# Shaping a nanobody against a BetR domain protein

The target, a BetR domain protein from Bacillota: MDSQALKVELLTKRKKAGDISDALGISKSAFYRKLKGETAFTQVEIVKIREILGITNERMIEIFFNEEVS

The starting nanobody (VHH): QVQLQESGGGSVQAGGSLTLSCAASGYTEGIVRMGWFRQAPGKENEGVAAIFIISGTTTYADSVKGRFTISRDNAKDTVYLRMNSLKPEDTAIYYCASLTLRGETIYVERYWGQGTQVTVSS

This is the structural model for those sequences.
Amino acid sequence: MDSQALKVELLTKRKKAGDISDALGISKSAFYRKLKGETAFTQVEIVKIREILGITNERMIEIFFNEEVS
Amino acid sequence: QVQLQESGGGSVQAGGSLTLSCAASGYTEGIVRMGWFRQAPGKENEGVAAIFIISGTTTYADSVKGRFTISRDNAKDTVYLRMNSLKPEDTAIYYCASLTLRGETIYVERYWGQGTQVTVSS
């Protein structure tokens, strides 16, 4: 997961951590652990984040499934 | 729901070229990204190249940049990996892979081909 790209999308769309964590049904602390890469986002959570941020399916894959060539 | 069939593998001398093909069938409308992975004996599977279907954006492993090119034939649901200036360290089984959305956006699934052997002799 590309945490820097996700942070950029949050800032660009003017979403706070609380907006995301509330929508995912997790605590802010749990969200920050996932954002740091300490725990993984579930696929259900990834799809909800895409909807909240209004990003494309390709952008979602670019952020959350970026391991292909690194 | 997605089937991937590789072809074009074989043996070549160092400095030679090969082109791999991967034909997708089944639920191809759900494919978002196609690409190539490789696994050499005793090594972990590594990503080689990928292409996003809508944007056409490509990515490459550093070890293959400038030598390999991924492309897609939109009419045939087929991606190609053109491999130039091949080196013995490029010897591996090459796997085609897709990242596919199933349903209306609920599931991201990865599908794999059976693999094709590429052998580069010095």
């Amino acid at each position: 997961m590309d945490s820097q790209a996700l942070k950029v999308e949050l800032l660009t769309k003017r979403k706070k951590a609380g907006d995301i964590s509330d929508a995912l049904g997790i605590s802010k602390s749990a969200f920050y652990r996932k954002l740091k890469g300490e725990t993984a986002f579930t696929q259900v959570e990834i799809v909800k984040i895409r909807e909240i941020l209004g990003i494309t399916n390709e952008r979602m894959i670019e952020i959350f499934f970026n391991e292909e060539v690194s | 729901q997605v089937q991937l069939q590789e072809s074009g593998g074989g043996s070549v001398q160092a400095g030679g070229s090969l082109t791999l093909s991967c034909a997708a069938s089944g639920y191809t409308e759900g494919i978002v990204r196609m690409g190539w992975f490789r696994q050499a004996p005793g090594k972990e599977n590594e990503g080689v190249a990928a292409i996003f279907i809508i944007s056409g954006t490509t990515t490459y492993a550093d070890s293959v940049k400038g030598r390999f090119t991924i492309s897609r034939d939109n009419a045939k649901d087929t991606v190609y990996l053109r491999m130039n200036s091949l080196k013995p360290e490029d010897t591996a089984i090459y796997y085609c892979a897709s990242l596919t959305l199933r349903g209306e956006t609920i599931y991201v699934e990865r599908y794999w081909g059976q693999g094709t052997q590429v052998t580069v002799s010095s």

The site is a mostly helical surface between target Gln43 and Ser70, mixing hydrophobic, polar and charged side chains. Residues are numbered sequentially along each chain, without an antibody numbering scheme.

Nothing here is measured: all structures and outcomes are computed predictions. Each variant mutates the nanobody and is compared with the parent sequence, the best design up to that point.

## 1. Position 32

The starting nanobody has no reliable placement on the target. What happens when p.Val32Gly removes a CDR1 side chain?

The variant ranks worse. It has no reliable placement either, so the comparison is uncertain and no contact explains it.

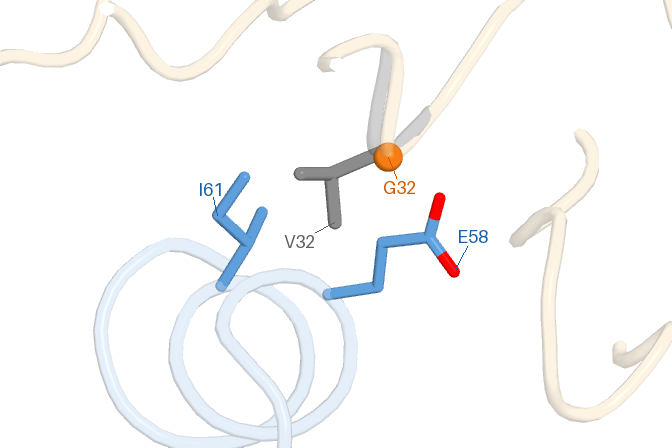
An overlay shows p.Val32Gly near target Glu58 and Ile61, with the old side chain gray, the new one orange and target residues blue. Here and below, any dashes link polar atoms that lie close in one sampled model; the text follows the consensus of the predictions, so the two can differ.

## 2. Positions 52, 55, 105 and 107

With no contacts yet established, how do small polar residues fare in CDR2 (p.Phe52Asn, p.Ser55Asn) and CDR3 (p.Thr105Ser, p.Tyr107Thr)?

The predicted effect is negative, though tentative because the binding mode stays unresolved. Losing two aromatic rings may leave less surface to bury.

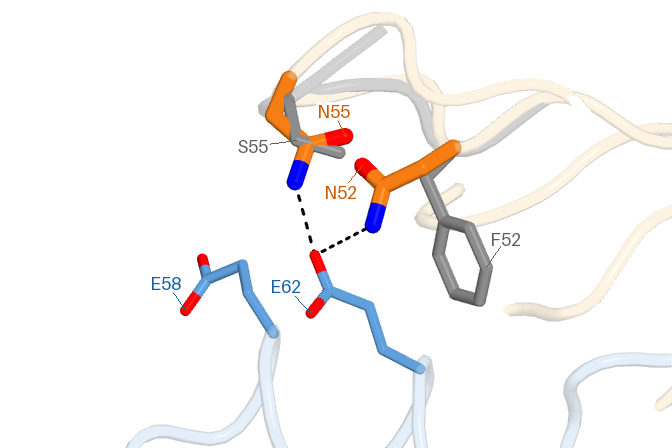
An overlay shows p.Phe52Asn and p.Ser55Asn near target Glu58 and Glu62.

## 3. Positions 52, 54, 101 and 106

Still without a defined interface, what comes of p.Phe52Tyr and p.Ile54Val in CDR2, together with p.Leu101Phe and p.Ile106Gly in CDR3?

Predicted binding is stronger, and a credible complex emerges. Tyr52 lies against target Glu58, Ile61 and Glu62, while the Val54 backbone hydrogen-bonds to target Glu58. Phe101 rests on target Arg50, Asn57 and Met60, and Gly106 grazes target Val47.

Aromatic rings plausibly suit these patches because they cover both hydrophobic residues and the carbon stems of polar ones. No single mutation can be credited, and all four enter the parent sequence.

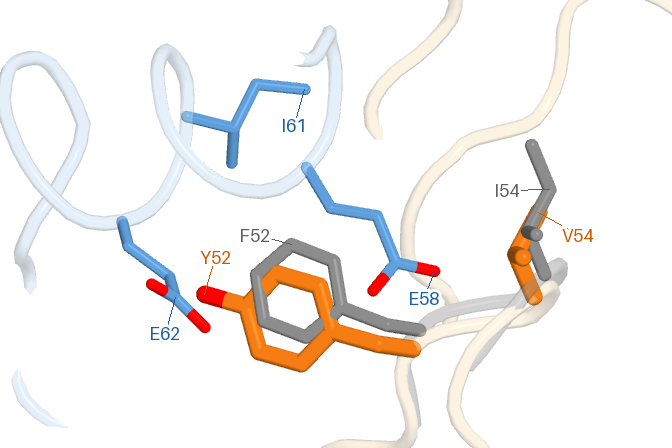
Mutations p.Phe52Tyr and p.Ile54Val appear with target Glu58, Ile61 and Glu62.

## 4. Positions 59, 105, 107 and 110

Thr59 in CDR2 brushes target Val69. In CDR3, Thr105 skims target Val47, Tyr107 contacts target Gln43, Val44 and Val47, and Arg110 has no stable partner. What follows from p.Thr59Val, p.Thr105Phe, p.Tyr107Gln and p.Arg110His?

The variant ranks much worse, and its placement becomes unreliable. New bulk at 105 or lost packing at 107 could contribute, but the effects cannot be separated.

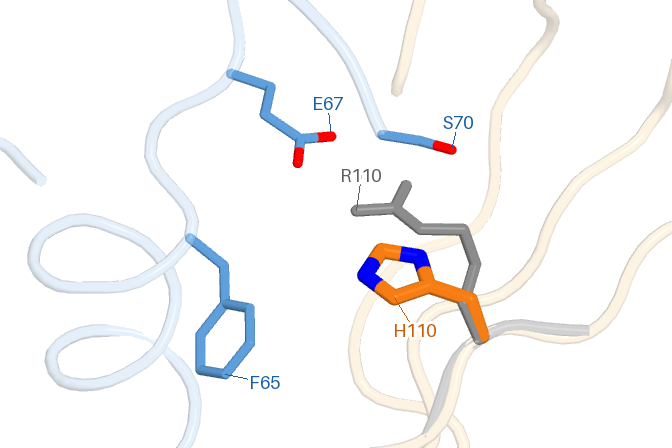
An overlay shows p.Arg110His near target Phe65, Glu67 and Ser70.

## 5. Positions 103, 105, 107 and 108

In CDR3, Val108 sits on target Ile61 and Phe65, with a backbone hydrogen bond to target Gln43. Gly103 makes no lasting contact, while Thr105 and Tyr107 reach target Val47. How does the loop respond to p.Gly103Pro, p.Thr105Ser, p.Tyr107Thr and p.Val108Leu?

Predicted binding is far weaker, with no dependable complex. Proline restricts the backbone and leucine branches differently from valine, so either might disturb the loop's fit.

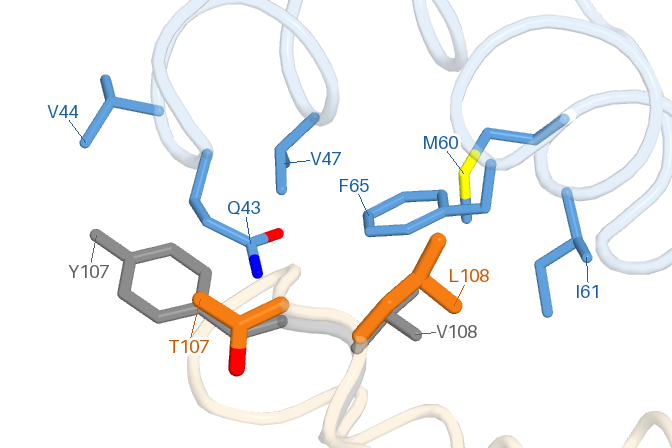
An overlay shows p.Val108Leu and p.Tyr107Thr near target Gln43, Val47, Ile61 and Phe65.

## 6. Position 108

Val108 touches target Gln43, Ile61 and Phe65. What does one extra carbon, from p.Val108Ile, do here?

This mutation is expected to enhance affinity. Ile108 keeps the backbone hydrogen bond and existing packing, and now also presses against target Gln43 and Met60. Isoleucine shares valine's branch at the β-carbon, so it probably fills more of this hydrophobic patch without reshaping the loop. It joins the parent sequence.

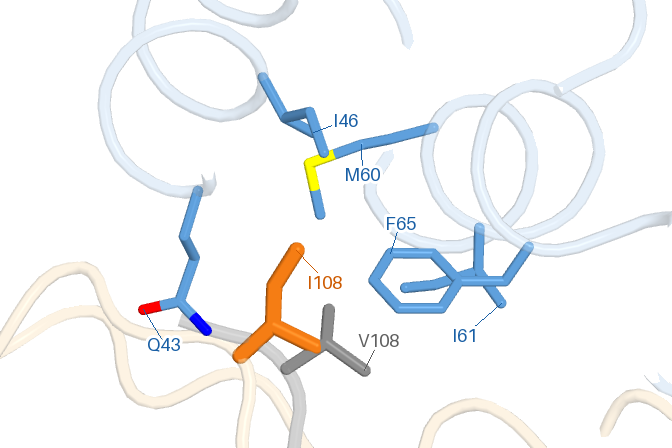
Mutation p.Val108Ile appears with target Gln43, Ile46, Met60, Ile61 and Phe65.

## 7. Positions 52, 55, 101 and 108

Tyr52 and Ile108 both contact target Ile61, Ser55 hydrogen-bonds to target Glu58, and Phe101 covers target Val47, Arg50, Asn57 and Met60. Where do p.Tyr52Leu, p.Ser55Asn, p.Phe101Tyr and p.Ile108Met lead?

The predicted effect is strongly negative, and the binding mode is no longer clear. Each replacement keeps some of the original chemistry but changes shape, which may be too much across both CDR2 and CDR3.

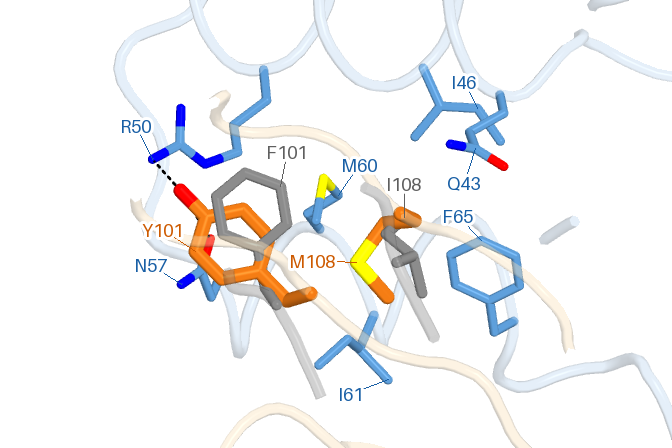
Mutations p.Ile108Met and p.Phe101Tyr appear with target Gln43, Arg50, Asn57, Met60 and Phe65.

## 8. Positions 59, 101, 106 and 110

Thr59 and Gly106 lightly touch target Val69 and Val47, respectively. Phe101 covers the patch around target Met60, and Arg110 now forms a salt bridge with target Glu68. What about p.Thr59Asn, p.Phe101Val, p.Gly106Arg and p.Arg110Lys?

Predicted binding is essentially unchanged, and the parent sequence stays. Val101 retains only target Asn57, but Asn59 and the nanobody's Ala50 settle against target Val69, perhaps compensating. Lys110 preserves the salt bridge, suggesting that either positive side chain can serve. Arg106 still only grazes target Val47.

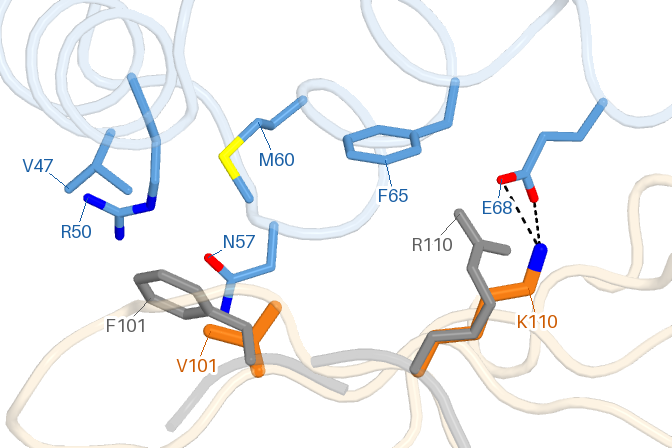
Mutations p.Phe101Val and p.Arg110Lys appear with target Arg50, Asn57, Met60 and Glu68.

## 9. Positions 33, 53, 107 and 108

Arg33 in CDR1 lies on target Ile61, hydrogen-bonds to the target's Phe65 backbone and pairs with target Glu68. Ile53 skims target Glu58, Tyr107 now only skims target Gln43, and Ile108 fills the hydrophobic patch. What results from p.Arg33Lys, p.Ile53Lys, p.Tyr107Phe and p.Ile108Leu?

The variant ranks far worse and lacks a trustworthy placement. Lysine may not reproduce arginine's spread of interactions at 33, though the other mutations could equally be responsible.

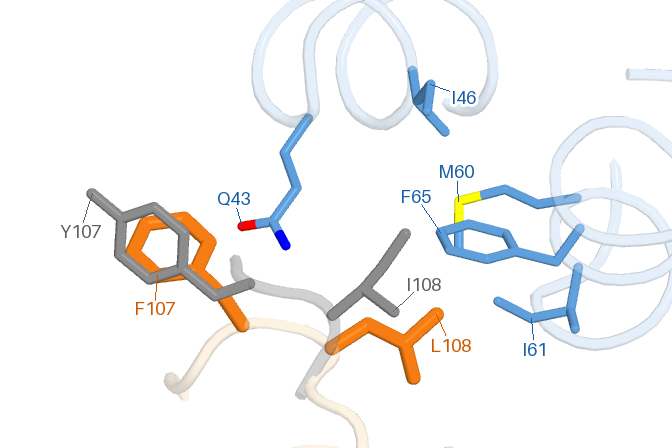
An overlay shows p.Ile108Leu and p.Tyr107Phe near target Gln43, Met60, Ile61 and Phe65.

## 10. Positions 33, 52, 101 and 110

Arg33 and Arg110 both pair with target Glu68, while Tyr52 and Phe101 lie on target Ile61 and Met60, respectively. How does the interface take p.Arg33Tyr, p.Tyr52Leu, p.Phe101Tyr and p.Arg110Lys?

The set is expected to reduce affinity sharply, leaving no convincing complex. Lys110 is tolerated in variant 8, so suspicion falls on the lost charge at 33 and the altered aromatic residues.

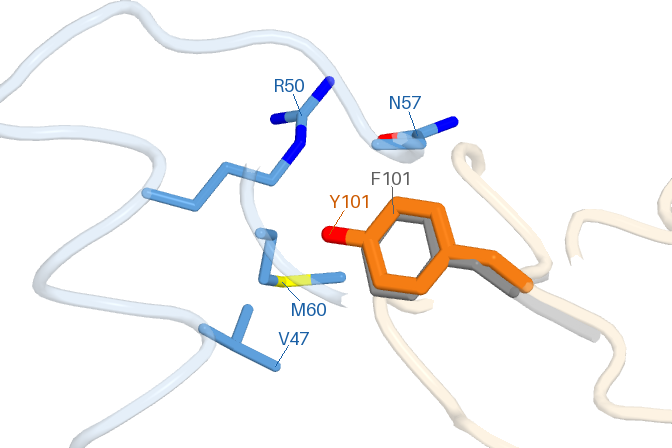
An overlay shows p.Phe101Tyr near target Val47, Arg50, Asn57 and Met60.

## 11. Positions 52, 99, 106 and 108

Leu99 in CDR3 shares target Ile61 and Phe65 with Ile108. Tyr52 also meets target Ile61, and Gly106 brushes target Val47. What is the effect of p.Tyr52Phe, p.Leu99Asn, p.Gly106Ile and p.Ile108Leu?

Predicted binding is much weaker, and the placement is uncertain. A polar amide at 99 probably suits the hydrophobic patch poorly, but the variant also alters 108 and undoes two mutations from variant 3.

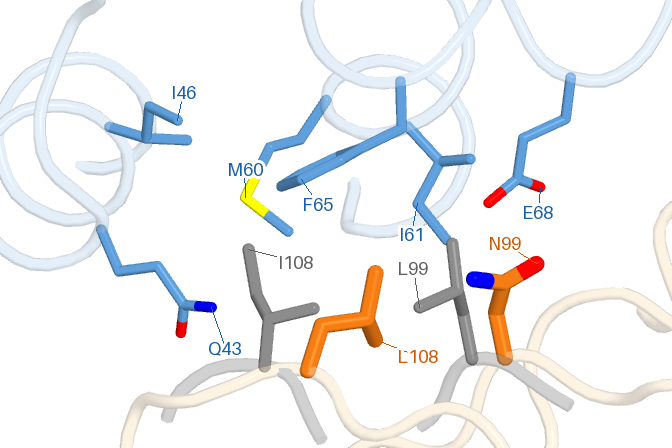
Mutations p.Ile108Leu and p.Leu99Asn appear with target Met60, Ile61 and Phe65.

## 12. Position 50

The nanobody's Ala50, at the start of CDR2, just reaches target Val69. What does p.Ala50Pro change?

It ranks worse. Pro50 sits more closely on target Val69, but Ile108 stops packing against target Gln43. Proline lacks a backbone NH and may distort the strand, costing more than the local contact gains.

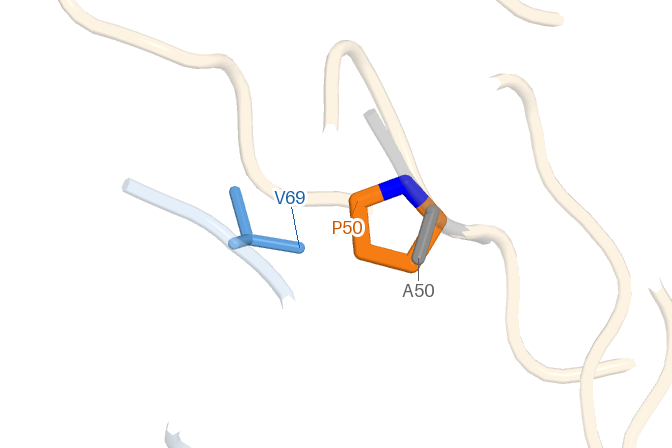
Mutation p.Ala50Pro appears with target Val69.

## 13. Position 55

Ser55 in CDR2 makes side-chain and backbone hydrogen bonds with target Glu58. How does p.Ser55Tyr, which also carries a hydroxyl, compare?

The predicted effect is severely negative, and no reliable complex remains. Tyrosine holds its hydroxyl much farther from the backbone, so the contact probably needs serine's short reach.

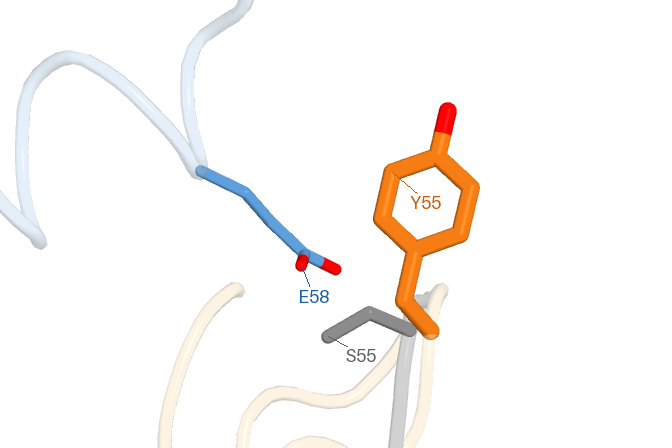
Mutation p.Ser55Tyr appears with target Glu58.

## 14. Position 29

Glu29 in CDR1 has no persistent contact with the target. What happens with p.Glu29Ser?

Predicted binding is weaker. Ser29 makes no steady contact either, yet the interface shifts. Val54 gains packing on target Glu58, and Tyr107 on target Val44 and Val47, while Phe101 loses target Val47 and Ile108 loses its packing on target Gln43. The effect seems indirect, and these contacts do not clearly explain it.

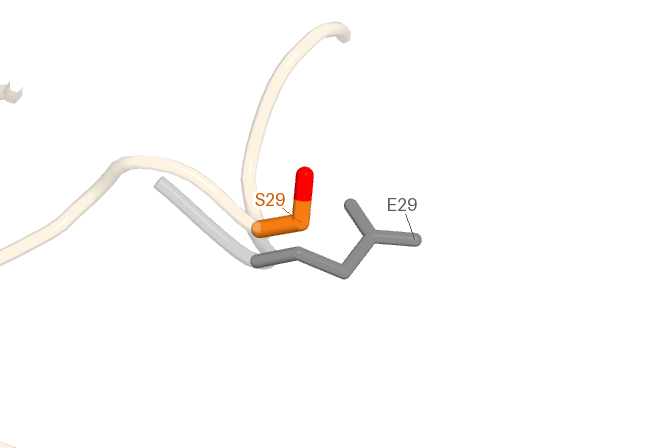
Mutation p.Glu29Ser appears with no target residue close enough to draw.

## 15. Position 53

Ile53 in CDR2 has only a glancing contact with target Glu58. What does the larger side chain of p.Ile53Trp bring?

The mutation is expected to reduce affinity greatly, and the binding mode becomes unresolved. The bulky indole may distort CDR2, displacing the neighbors that hold target Glu58.

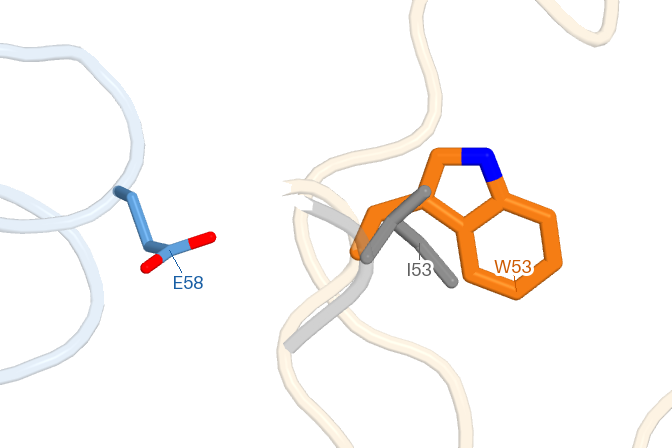
An overlay shows p.Ile53Trp near target Glu58.

## 16. Positions 50, 52, 53 and 108

Ala50 and Ile53 graze target Val69 and Glu58, respectively, while Tyr52 and Ile108 both rest on target Ile61. How do p.Ala50Val, p.Tyr52Asn, p.Ile53Leu and p.Ile108Thr fare?

Together they rank much worse, without a credible placement. Smaller polar residues at 52 and 108 probably leave hydrophobic target surface poorly covered, although neither is tested alone.

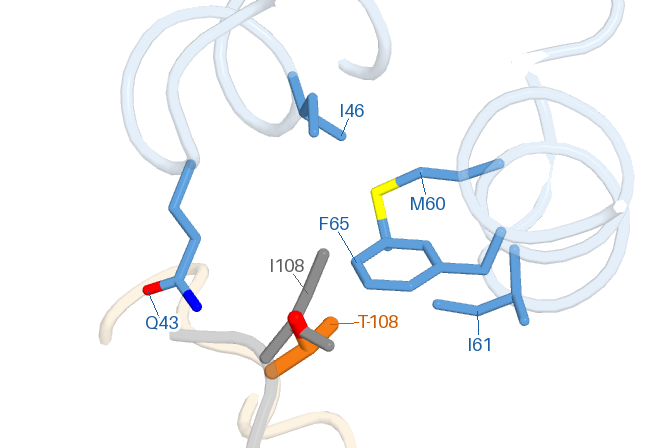
An overlay shows p.Ile108Thr near target Gln43, Met60, Ile61 and Phe65.

## 17. Positions 53, 57, 100 and 107

Thr57 in CDR2 and Thr100 in CDR3 have no stable target partners. Ile53 skims target Glu58, and Tyr107 skims target Gln43. What comes of p.Ile53Leu, p.Thr57Arg, p.Thr100Val and p.Tyr107Val?

Predicted binding is stronger, and all four pass into the parent sequence. Arg57 lies along target Glu62 and forms a salt bridge with it. Leu53 and Val107 keep their light contacts, and Val100 makes no steady one. The new charge pair is the likeliest explanation, but no variant isolates it.

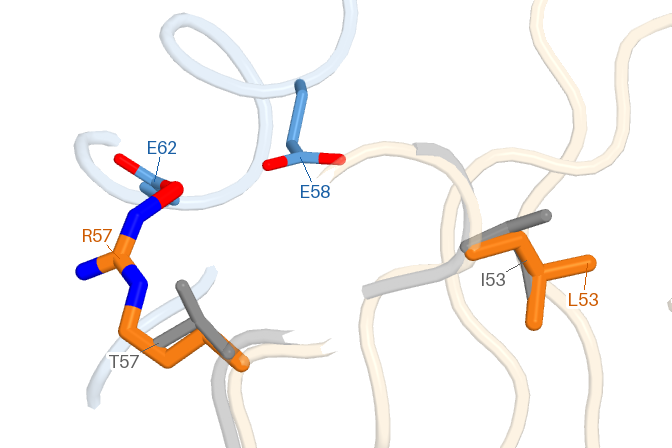
Mutations p.Thr57Arg and p.Ile53Leu appear with target Glu58 and Glu62.

## 18. Positions 33, 53, 101 and 108

Arg33 pairs with target Glu68, and Leu53 brushes target Glu58. Phe101 and Ile108 now share target Val47 as well as Met60. What follows from p.Arg33Leu, p.Leu53Tyr, p.Phe101Leu and p.Ile108Glu?

The variant ranks far worse, with no dependable complex. Burying a negative charge at 108 is probably costly, as may be losing the salt bridge at 33 or adding a ring at 53.

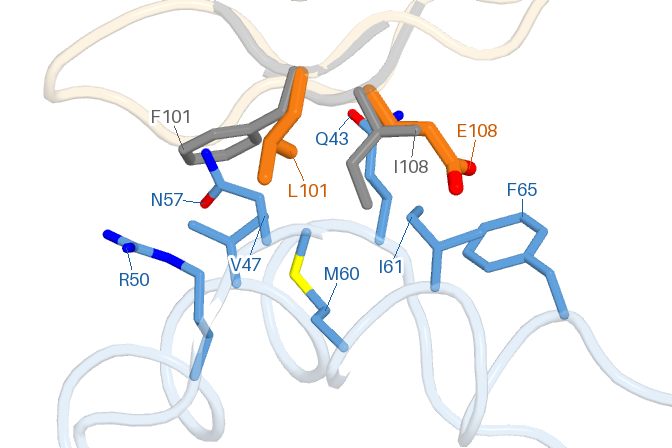
An overlay shows p.Ile108Glu and p.Phe101Leu near target Val47, Met60, Ile61 and Phe65.

## 19. Position 52

Tyr52 lies against target Glu58, Ile61 and Glu62. How does p.Tyr52Arg behave between these acidic residues?

Predicted binding is far weaker, and the placement becomes unreliable. Despite its complementary charge, flexible arginine probably cannot reproduce the way tyrosine fits over target Ile61.

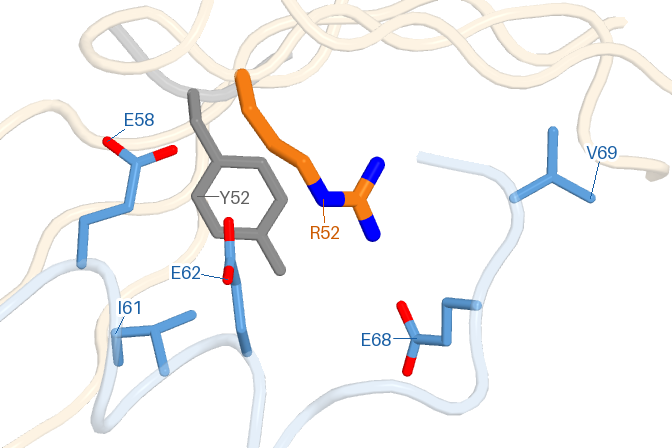
Mutation p.Tyr52Arg appears with target Glu58, Ile61 and Glu62.

## What the predictions favor

Variant 17 is the best design, carrying the mutations of variants 3 and 6 along with its own. It ranks far better than the start, and its interface is modelled with moderate confidence.

Its sequence: QVQLQESGGGSVQAGGSLTLSCAASGYTEGIVRMGWFRQAPGKENEGVAAIYLVSGRTTYADSVKGRFTISRDNAKDTVYLRMNSLKPEDTAIYYCASLVFRGETGVIERYWGQGTQVTVSS

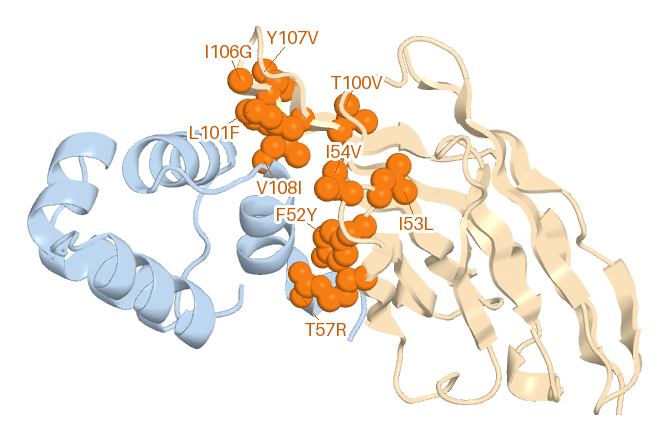
The final complex shows the target in pale blue and the nanobody in pale orange, with side chains that differ from the start as orange spheres.

The predictions favor hydrophobic cover for target Val47, Met60, Ile61 and Phe65, supplied by nanobody Val32, Tyr52, Leu99, Phe101 and Ile108. Isoleucine outperforms valine at 108, where the backbone also bonds to target Gln43. Tyrosine is preferred at 52, while 101 accepts valine in one combination.

Around that center, the target's acidic residues call for well-placed partners. Its Glu58 takes hydrogen bonds from the small Ser55 and the Val54 backbone, and its Glu62 pairs with Arg57. Its Glu68 pairs with Arg33 and a positive residue at 110, and rests against framework Phe37.

Single mutations argue against glycine at 32 (tentatively), serine at 29, proline at 50, arginine at 52, tryptophan at 53 and tyrosine at 55. Combined mutations suggest, less firmly, keeping Arg33 and avoiding polar or charged residues at 99 and 108.